A Minibinder Around a Tryptophan

A tryptophan on a helix, with arginines close by, was the landmark of this site on a metal-binding protein from Alphaproteobacteria. We followed a 69-residue minibinder against it through rounds of substitution, each made on the best design so far, which we called the template. Every structure here was computed, and every verdict on binding was inferred from those structures, with nothing measured.

The target sequence was: MTTKPRLNICTTCTASNADAPSNPRHGQTLFDRMQELCATRDLPFDLKPVECLTNCKSGCSVALNGSGKWGYVYGNVDPESMIDDLCELASKYAESEKGIVAWRERPDALRRNVIARIPPLD

The starting binder was: GSREAERIIDRIENMDEFDADEFMVSLLRRHPYSADELRIMIRFFRRMGQERSPAYRLLRRRLREVESQ

Modelled complex:
Amino acid sequence: MTTKPRLNICTTCTASNADAPSNPRHGQTLFDRMQELCATRDLPFDLKPVECLTNCKSGCSVALNGSGKWGYVYGNVDPESMIDDLCELASKYAESEKGIVAWRERPDALRRNVIARIPPLD
Amino acid sequence: GSREAERIIDRIENMDEFDADEFMVSLLRRHPYSADELRIMIRFFRRMGQERSPAYRLLRRRLREVESQ
């Protein structure tokens, strides 16, 4: 079975550019909007909600992982302005054999948002 | 000259920031660059949000060394 890579979205995050927490949380809004987008498209990645990525200072936070690929944590994702950019990024990640999305290939809005990378399991 | 810095930047734009950092540090260990070349590379790393990276810190240190000569 082909296993799609995963975009993990922290649903409890407050966006780093927000004045205050919101209800629903900014991370939940990000997940819901991504889920809506994914429901209307055949995309090469799966979505998963997660409750904490321990990146509270840089919310909203998301993580990309996949078999044989480097993992990446992105921060400072804005649910109001970056939905299409995040979809593009996750799609490019899925298409990348090693999961590396070069600076030149990244959506401009997300070029500076990488917090960490994690070596592949295999 | 500026052509050399531009070639390096063109090459690292095909990397992620972690591979770019390793590559830049390895270059700085092997080659002395002019102040102008260092400024171009510093500006690029700053624009890409890499002010906390080892490569950025080493670039800044080398510029200070060159400017003090």

In that first model, the target's W103 lay against binder residues E17, A20, F44, M48 and Q50, while its R104, R106 and R117 paired with acidic side chains of the binder. Throughout, residues numbered 72 and above are the target's, and lower numbers are the binder's.

The first round combined N14I with F18H, and predicted affinity decreased sharply. N14, on the binder's first helix, had hydrogen-bonded to R104, and F18, on the second, had rested against V114, A116 and R117. Isoleucine could not make that hydrogen bond, and histidine offered less nonpolar surface. The variant could not be placed reliably, so neither loss could be singled out.

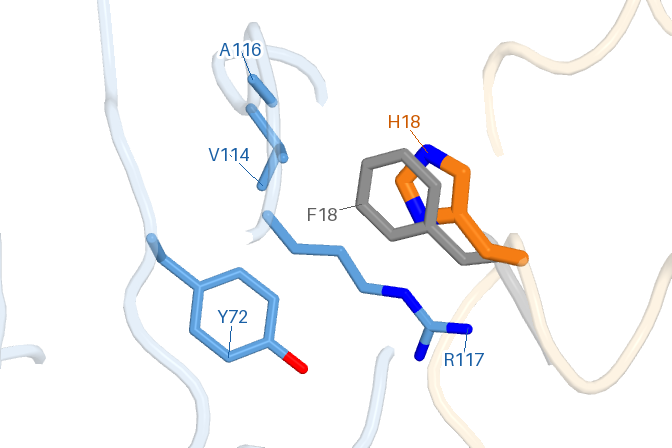
F18H near target Y72, V114, A116 and R117, with the old side chain gray, the new one orange and the target's residues blue. Dashes in these pictures mark polar contacts in a single prediction; some don't hold up in repeat predictions, and the text doesn't count them.

Round two paired F18H with M48Q, and the predicted effect was neutral. Histidine kept only the contact with R117. On the third helix, glutamine stayed against W103 and hydrogen-bonded to R111, which methionine had simply leaned on, while E13 switched its salt bridge from R104 to R111. This cast suspicion on N14I in the previous round, though M48Q might have masked a cost of the histidine. The template stayed as it was.

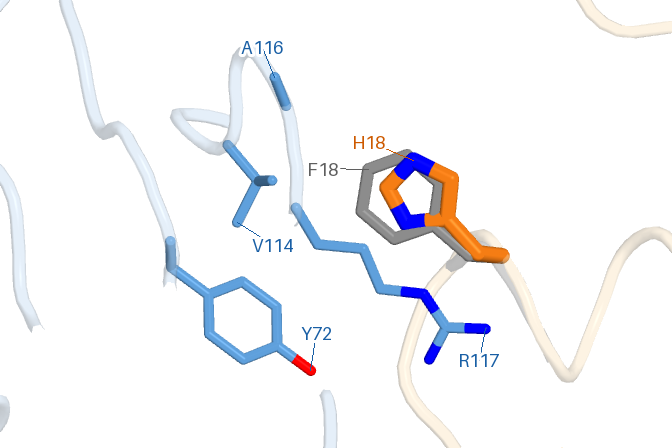
F18H with target Y72, V114, A116 and R117.

Next came I12L and N14D, which together were predicted to strengthen binding. Position 12, in the first helix, only grazed W103 with either side chain. At position 14, the hydrogen bond to R104 became a salt bridge, as aspartate put a negative charge on nearly the same shape. That was the likelier source of the gain, although the two substitutions were not separated. Both entered the template.

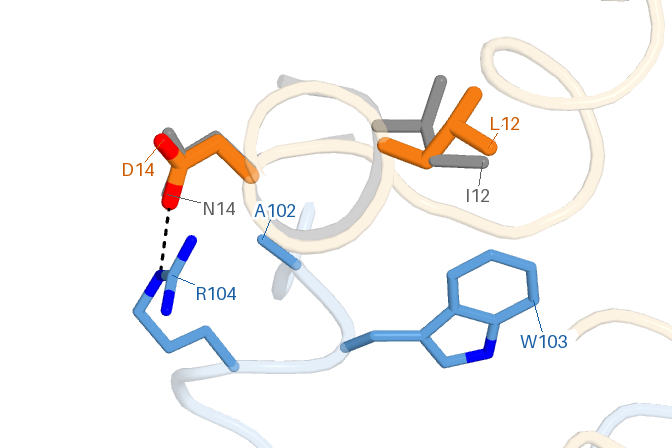
N14D and I12L beside target A102, W103 and R104.

M15I with A20M underperformed badly in silico. M15, in the loop after the first helix, had made a backbone-to-backbone hydrogen bond with W103, and A20 had sat against that tryptophan from the second helix. No trustworthy complex emerged. A branched residue might have strained the loop, or a long one crowded the ring, but the pair left that open.

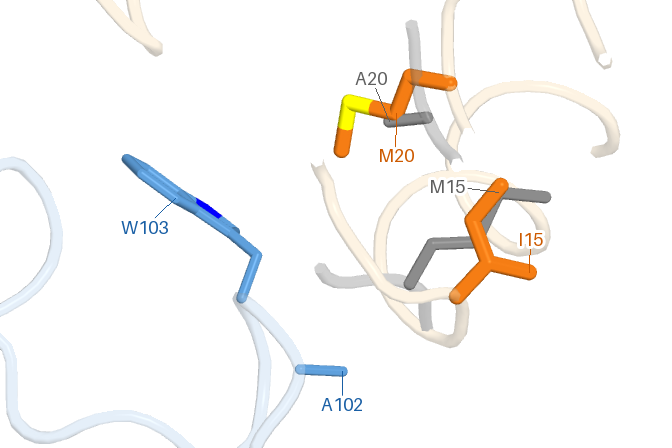
M15I and A20M near target A102 and W103.

In round five, E17Q was computed to be strongly unfavorable. At the start of the second helix, glutamate had lain against W103 and V114 and formed a salt bridge with R106. Glutamine preserved the packing and still reached R106, but with a neutral hydrogen bond. Since the shape hardly changed, the charge appeared to be what mattered.

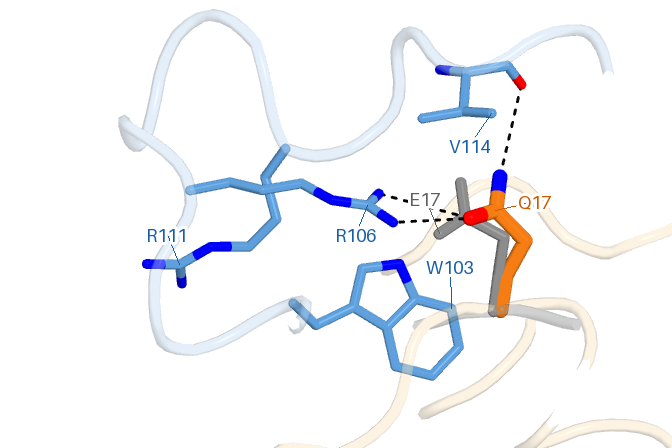
E17Q among target W103, R106, R111 and V114.

Two residues along, D19K was predicted to weaken binding. Aspartate had formed a salt bridge with R117, on a strand of the target, whereas lysine found no lasting partner. A positive side chain was presumably a poor neighbor for that arginine.

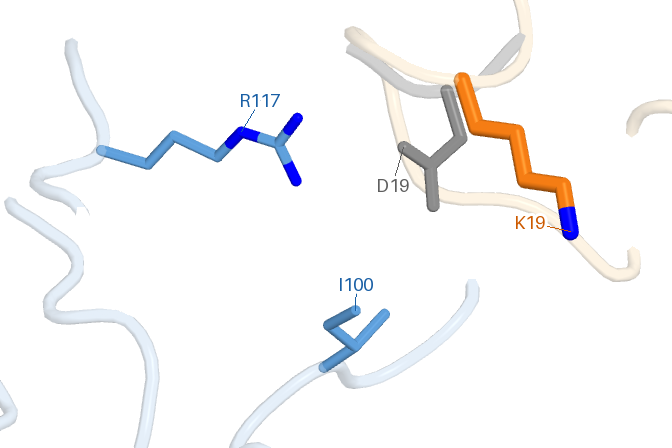
D19K with target I100 and R117.

Round seven tried D19E, and the predicted effect was strongly negative. Glutamate kept the charge yet lost the bridge to R117, settling against I100 instead. E17 and A20 also came away from W103, and M48 from R111. One extra methylene seemed enough to shift the fit, suggesting that this position needed the right length as well as the right charge.

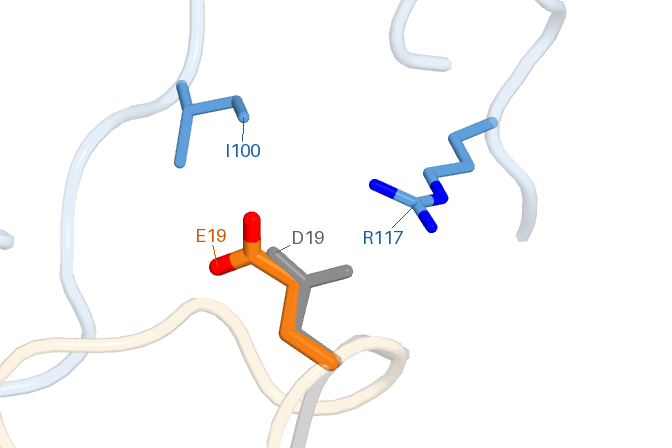
D19E with target I100 and R117.

With D16E and E17S, predicted affinity fell steeply. D16, in the loop, had hydrogen-bonded to Y72, touched I100 and paired with R117. Lengthening it risked that arrangement, while serine at 17 gave up the charge facing R106. The model offered no dependable placement, and the loss at 17 alone could have been enough.

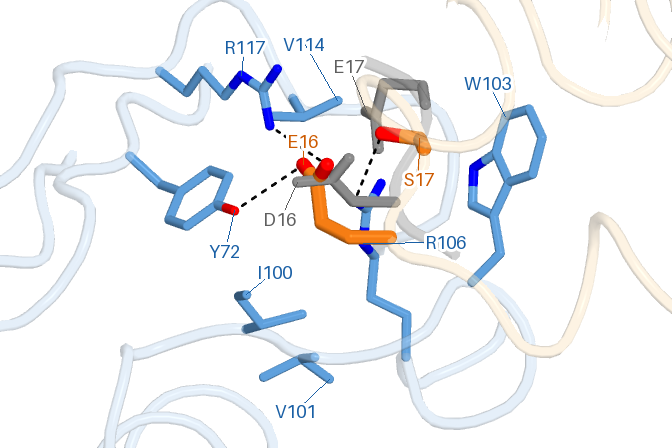
D16E and E17S amid target Y72, I100, V101, W103, R106, V114 and R117.

E13Q together with E17R was also computed to be highly unfavorable. E13, in the first helix, had held R104 through a salt bridge, packing and a backbone hydrogen bond. The variant neutralized that acid and put a positive charge where E17 had met R106. Repulsion was a plausible cause, though there was no credible complex to inspect.

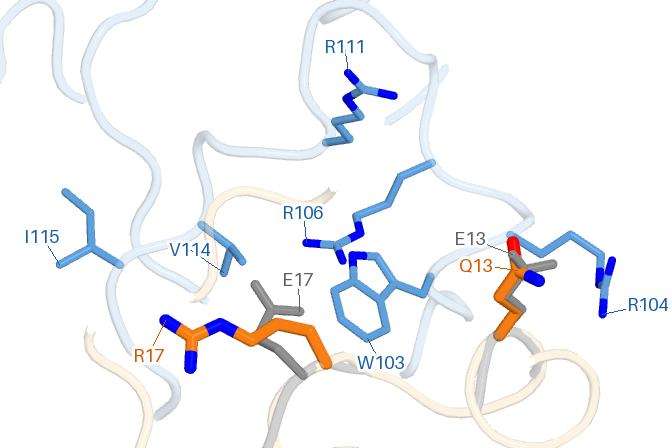
E17R and E13Q near target W103, R104, R106, R111 and V114.

Round ten introduced E13W, which outperformed the template in silico. The salt bridge to R104 went, but the backbone hydrogen bond remained, and the new ring lay against W103, R104 and R111. A broad aromatic face suits both another tryptophan and the flat, charged ends of arginines, and this wider contact probably outweighed the lost charge, particularly with D10 and D14 still pairing with R104. W13 was carried forward.

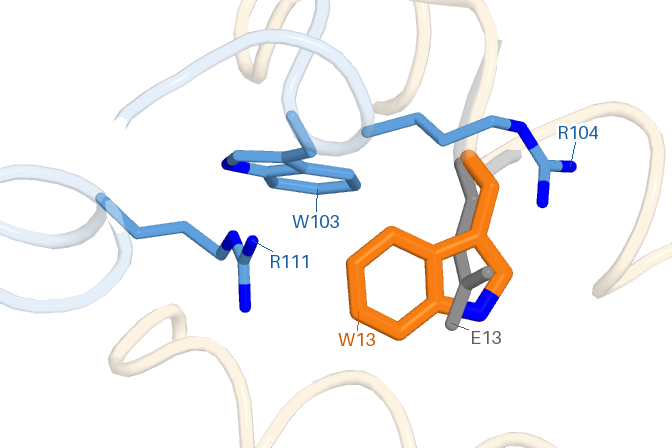
E13W with target W103, R104 and R111.

On this new template, E17V was predicted to weaken binding greatly. Valine touched W103 but reached neither V114 nor R106. Its neighbors adjusted: L12 and the backbone of W13 engaged W103, D16 leaned on Y72 and left I100, and D10 lost a backbone hydrogen bond to R104. The new contacts apparently could not replace what glutamate had supplied.

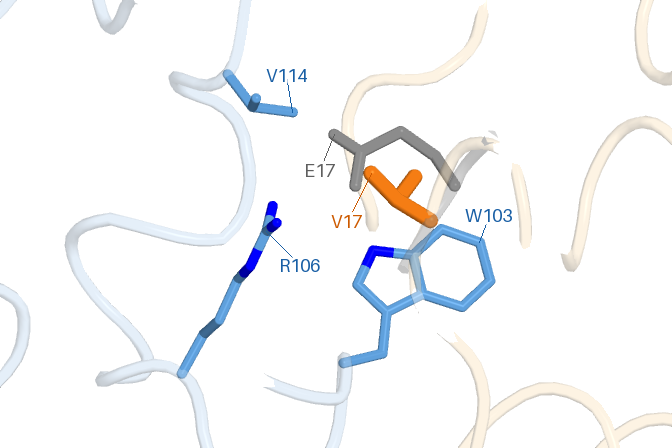
E17V with target W103, R106 and V114.

For L12R, predicted affinity decreased by a wide margin. Arginine made fuller contact with W103 than leucine had, but A20 lost that same tryptophan and M48 lost R111. The long, positive side chain may have disturbed the seating of the other helices on this arginine-rich surface.

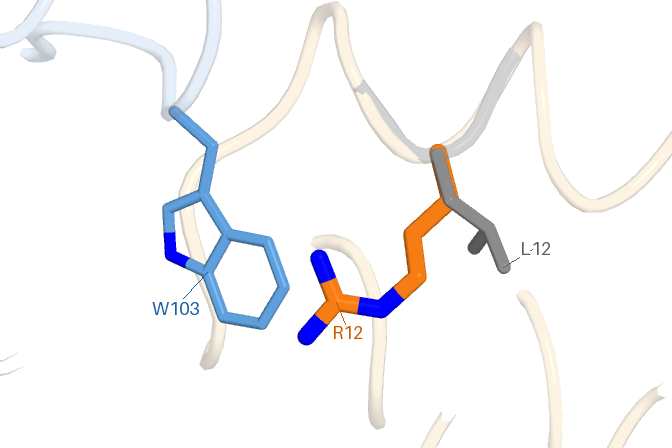
L12R beside target W103.

Round thirteen made F44M in the third helix, and the predicted effect was negative. Both residues lay against W103, so the contacts alone did not explain it. Perhaps a rigid aromatic ring supported the tryptophan better than a flexible chain.

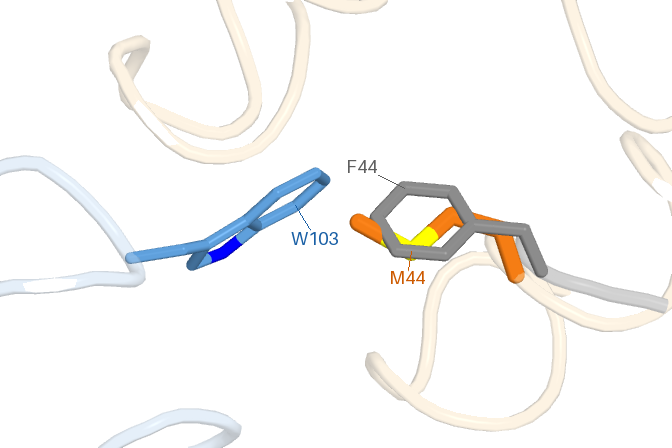
F44M beside target W103.

E17M and G49Q, taken together, fell far short of the template in silico. Methionine retained the contacts with W103 and V114, without the bridge to R106. In the loop after the third helix, glutamine rested on R112, which glycine had only brushed. The missing charge at 17 fitted the earlier rounds, though replacing a flexible glycine might have carried its own cost.

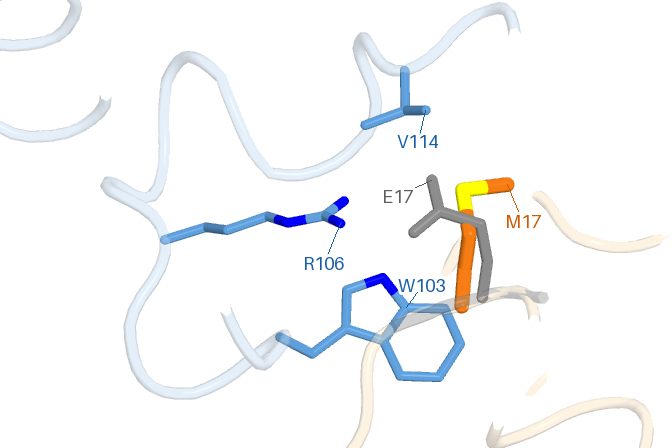
E17M with target W103, R106 and V114.

In the same loop, Q50W was computed to be very unfavorable. Like glutamine, tryptophan touched W103, and the backbones of R47 and M48 gained hydrogen bonds to R112. However, A20 and F44 both lost W103, and W13 lost R111. The bulky ring seemed to win its place by displacing other contacts.

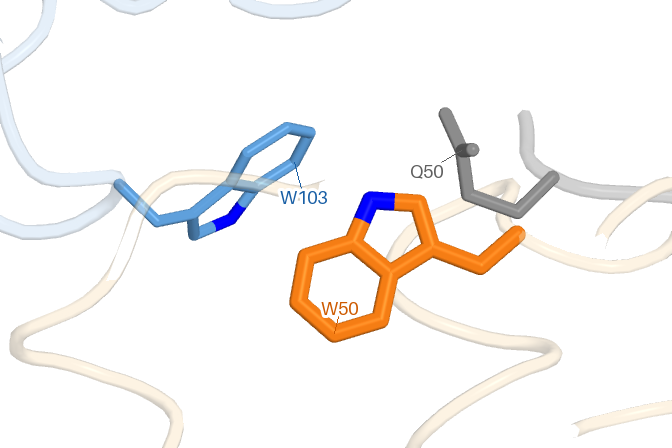
Q50W beside target W103.

Round sixteen joined L12M to E17L, and predicted affinity dropped heavily. L12 had been marginal to the interface, whereas leucine at 17 could offer R106 no charge. With no reliable pose, the blame could not be divided, but the result matched every other replacement of E17.

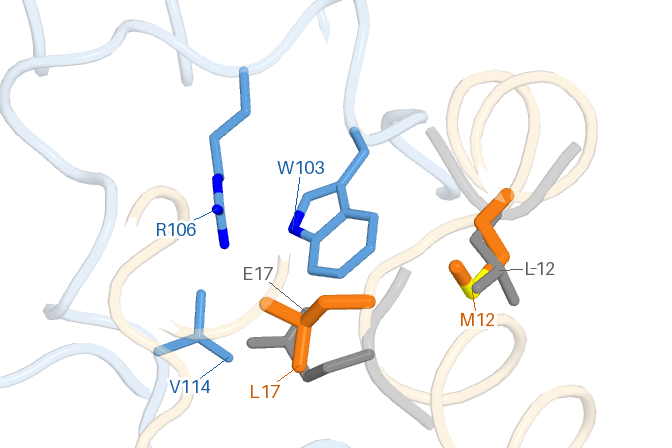
E17L and L12M near target W103, R106 and V114.

D10A, in the first helix, left predicted binding essentially unchanged. Alanine gave up the salt bridge to R104 and kept the backbone hydrogen bond. That bridge looked dispensable, possibly because D14 served the same arginine. The template retained D10.

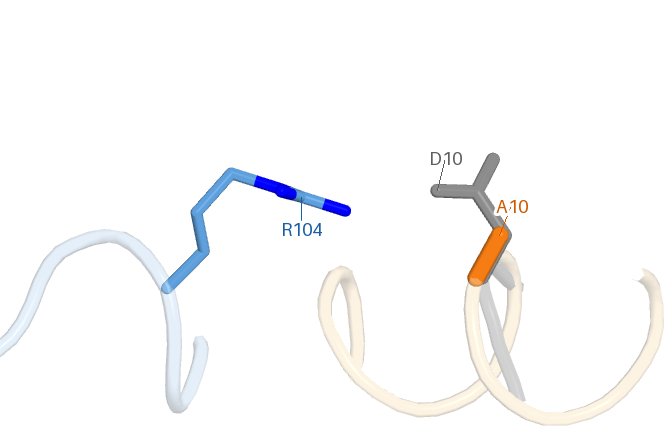
D10A beside target R104.

The best design was therefore the template from round ten, carrying I12L, E13W and N14D. Its interface was modelled with confidence, and it far outperformed the starting binder in silico.

Its sequence was: GSREAERIIDRLWDMDEFDADEFMVSLLRRHPYSADELRIMIRFFRRMGQERSPAYRLLRRRLREVESQ

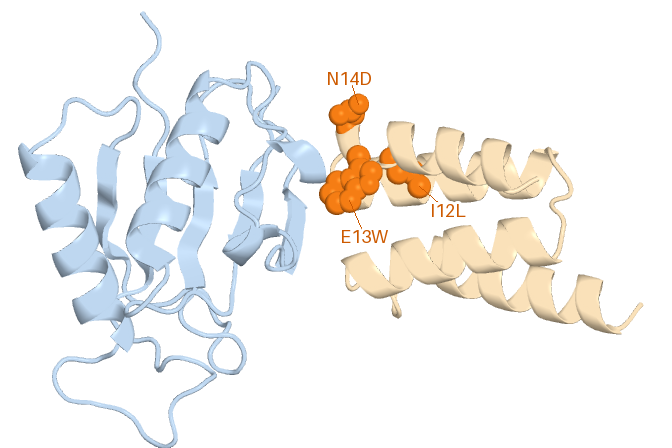
The whole final complex, with the target pale blue, the binder pale orange and the side chains that differ from the start shown as orange spheres.

What the predictions favored against this target was a close fit around W103, with acids placed precisely against the surrounding arginines. On the binder, that meant tryptophan at 13 to span W103, R104 and R111, and phenylalanine over methionine at 44. It meant glutamate at 17 for R106, the short aspartate at 19 for R117 and, less certainly, aspartate at 14 for R104. M15, D16 and A20 completed the modelled interface, but were changed only in pairs, so their individual needs remained unsettled. There was some latitude at 10, and at 18 and 48 when changed together.

The predictions argued against removing the charge at 17, lengthening or reversing the acid at 19, and crowding W103 with arginine at 12 or tryptophan at 50. A new contact was worth little when it loosened the fit around the target's tryptophan.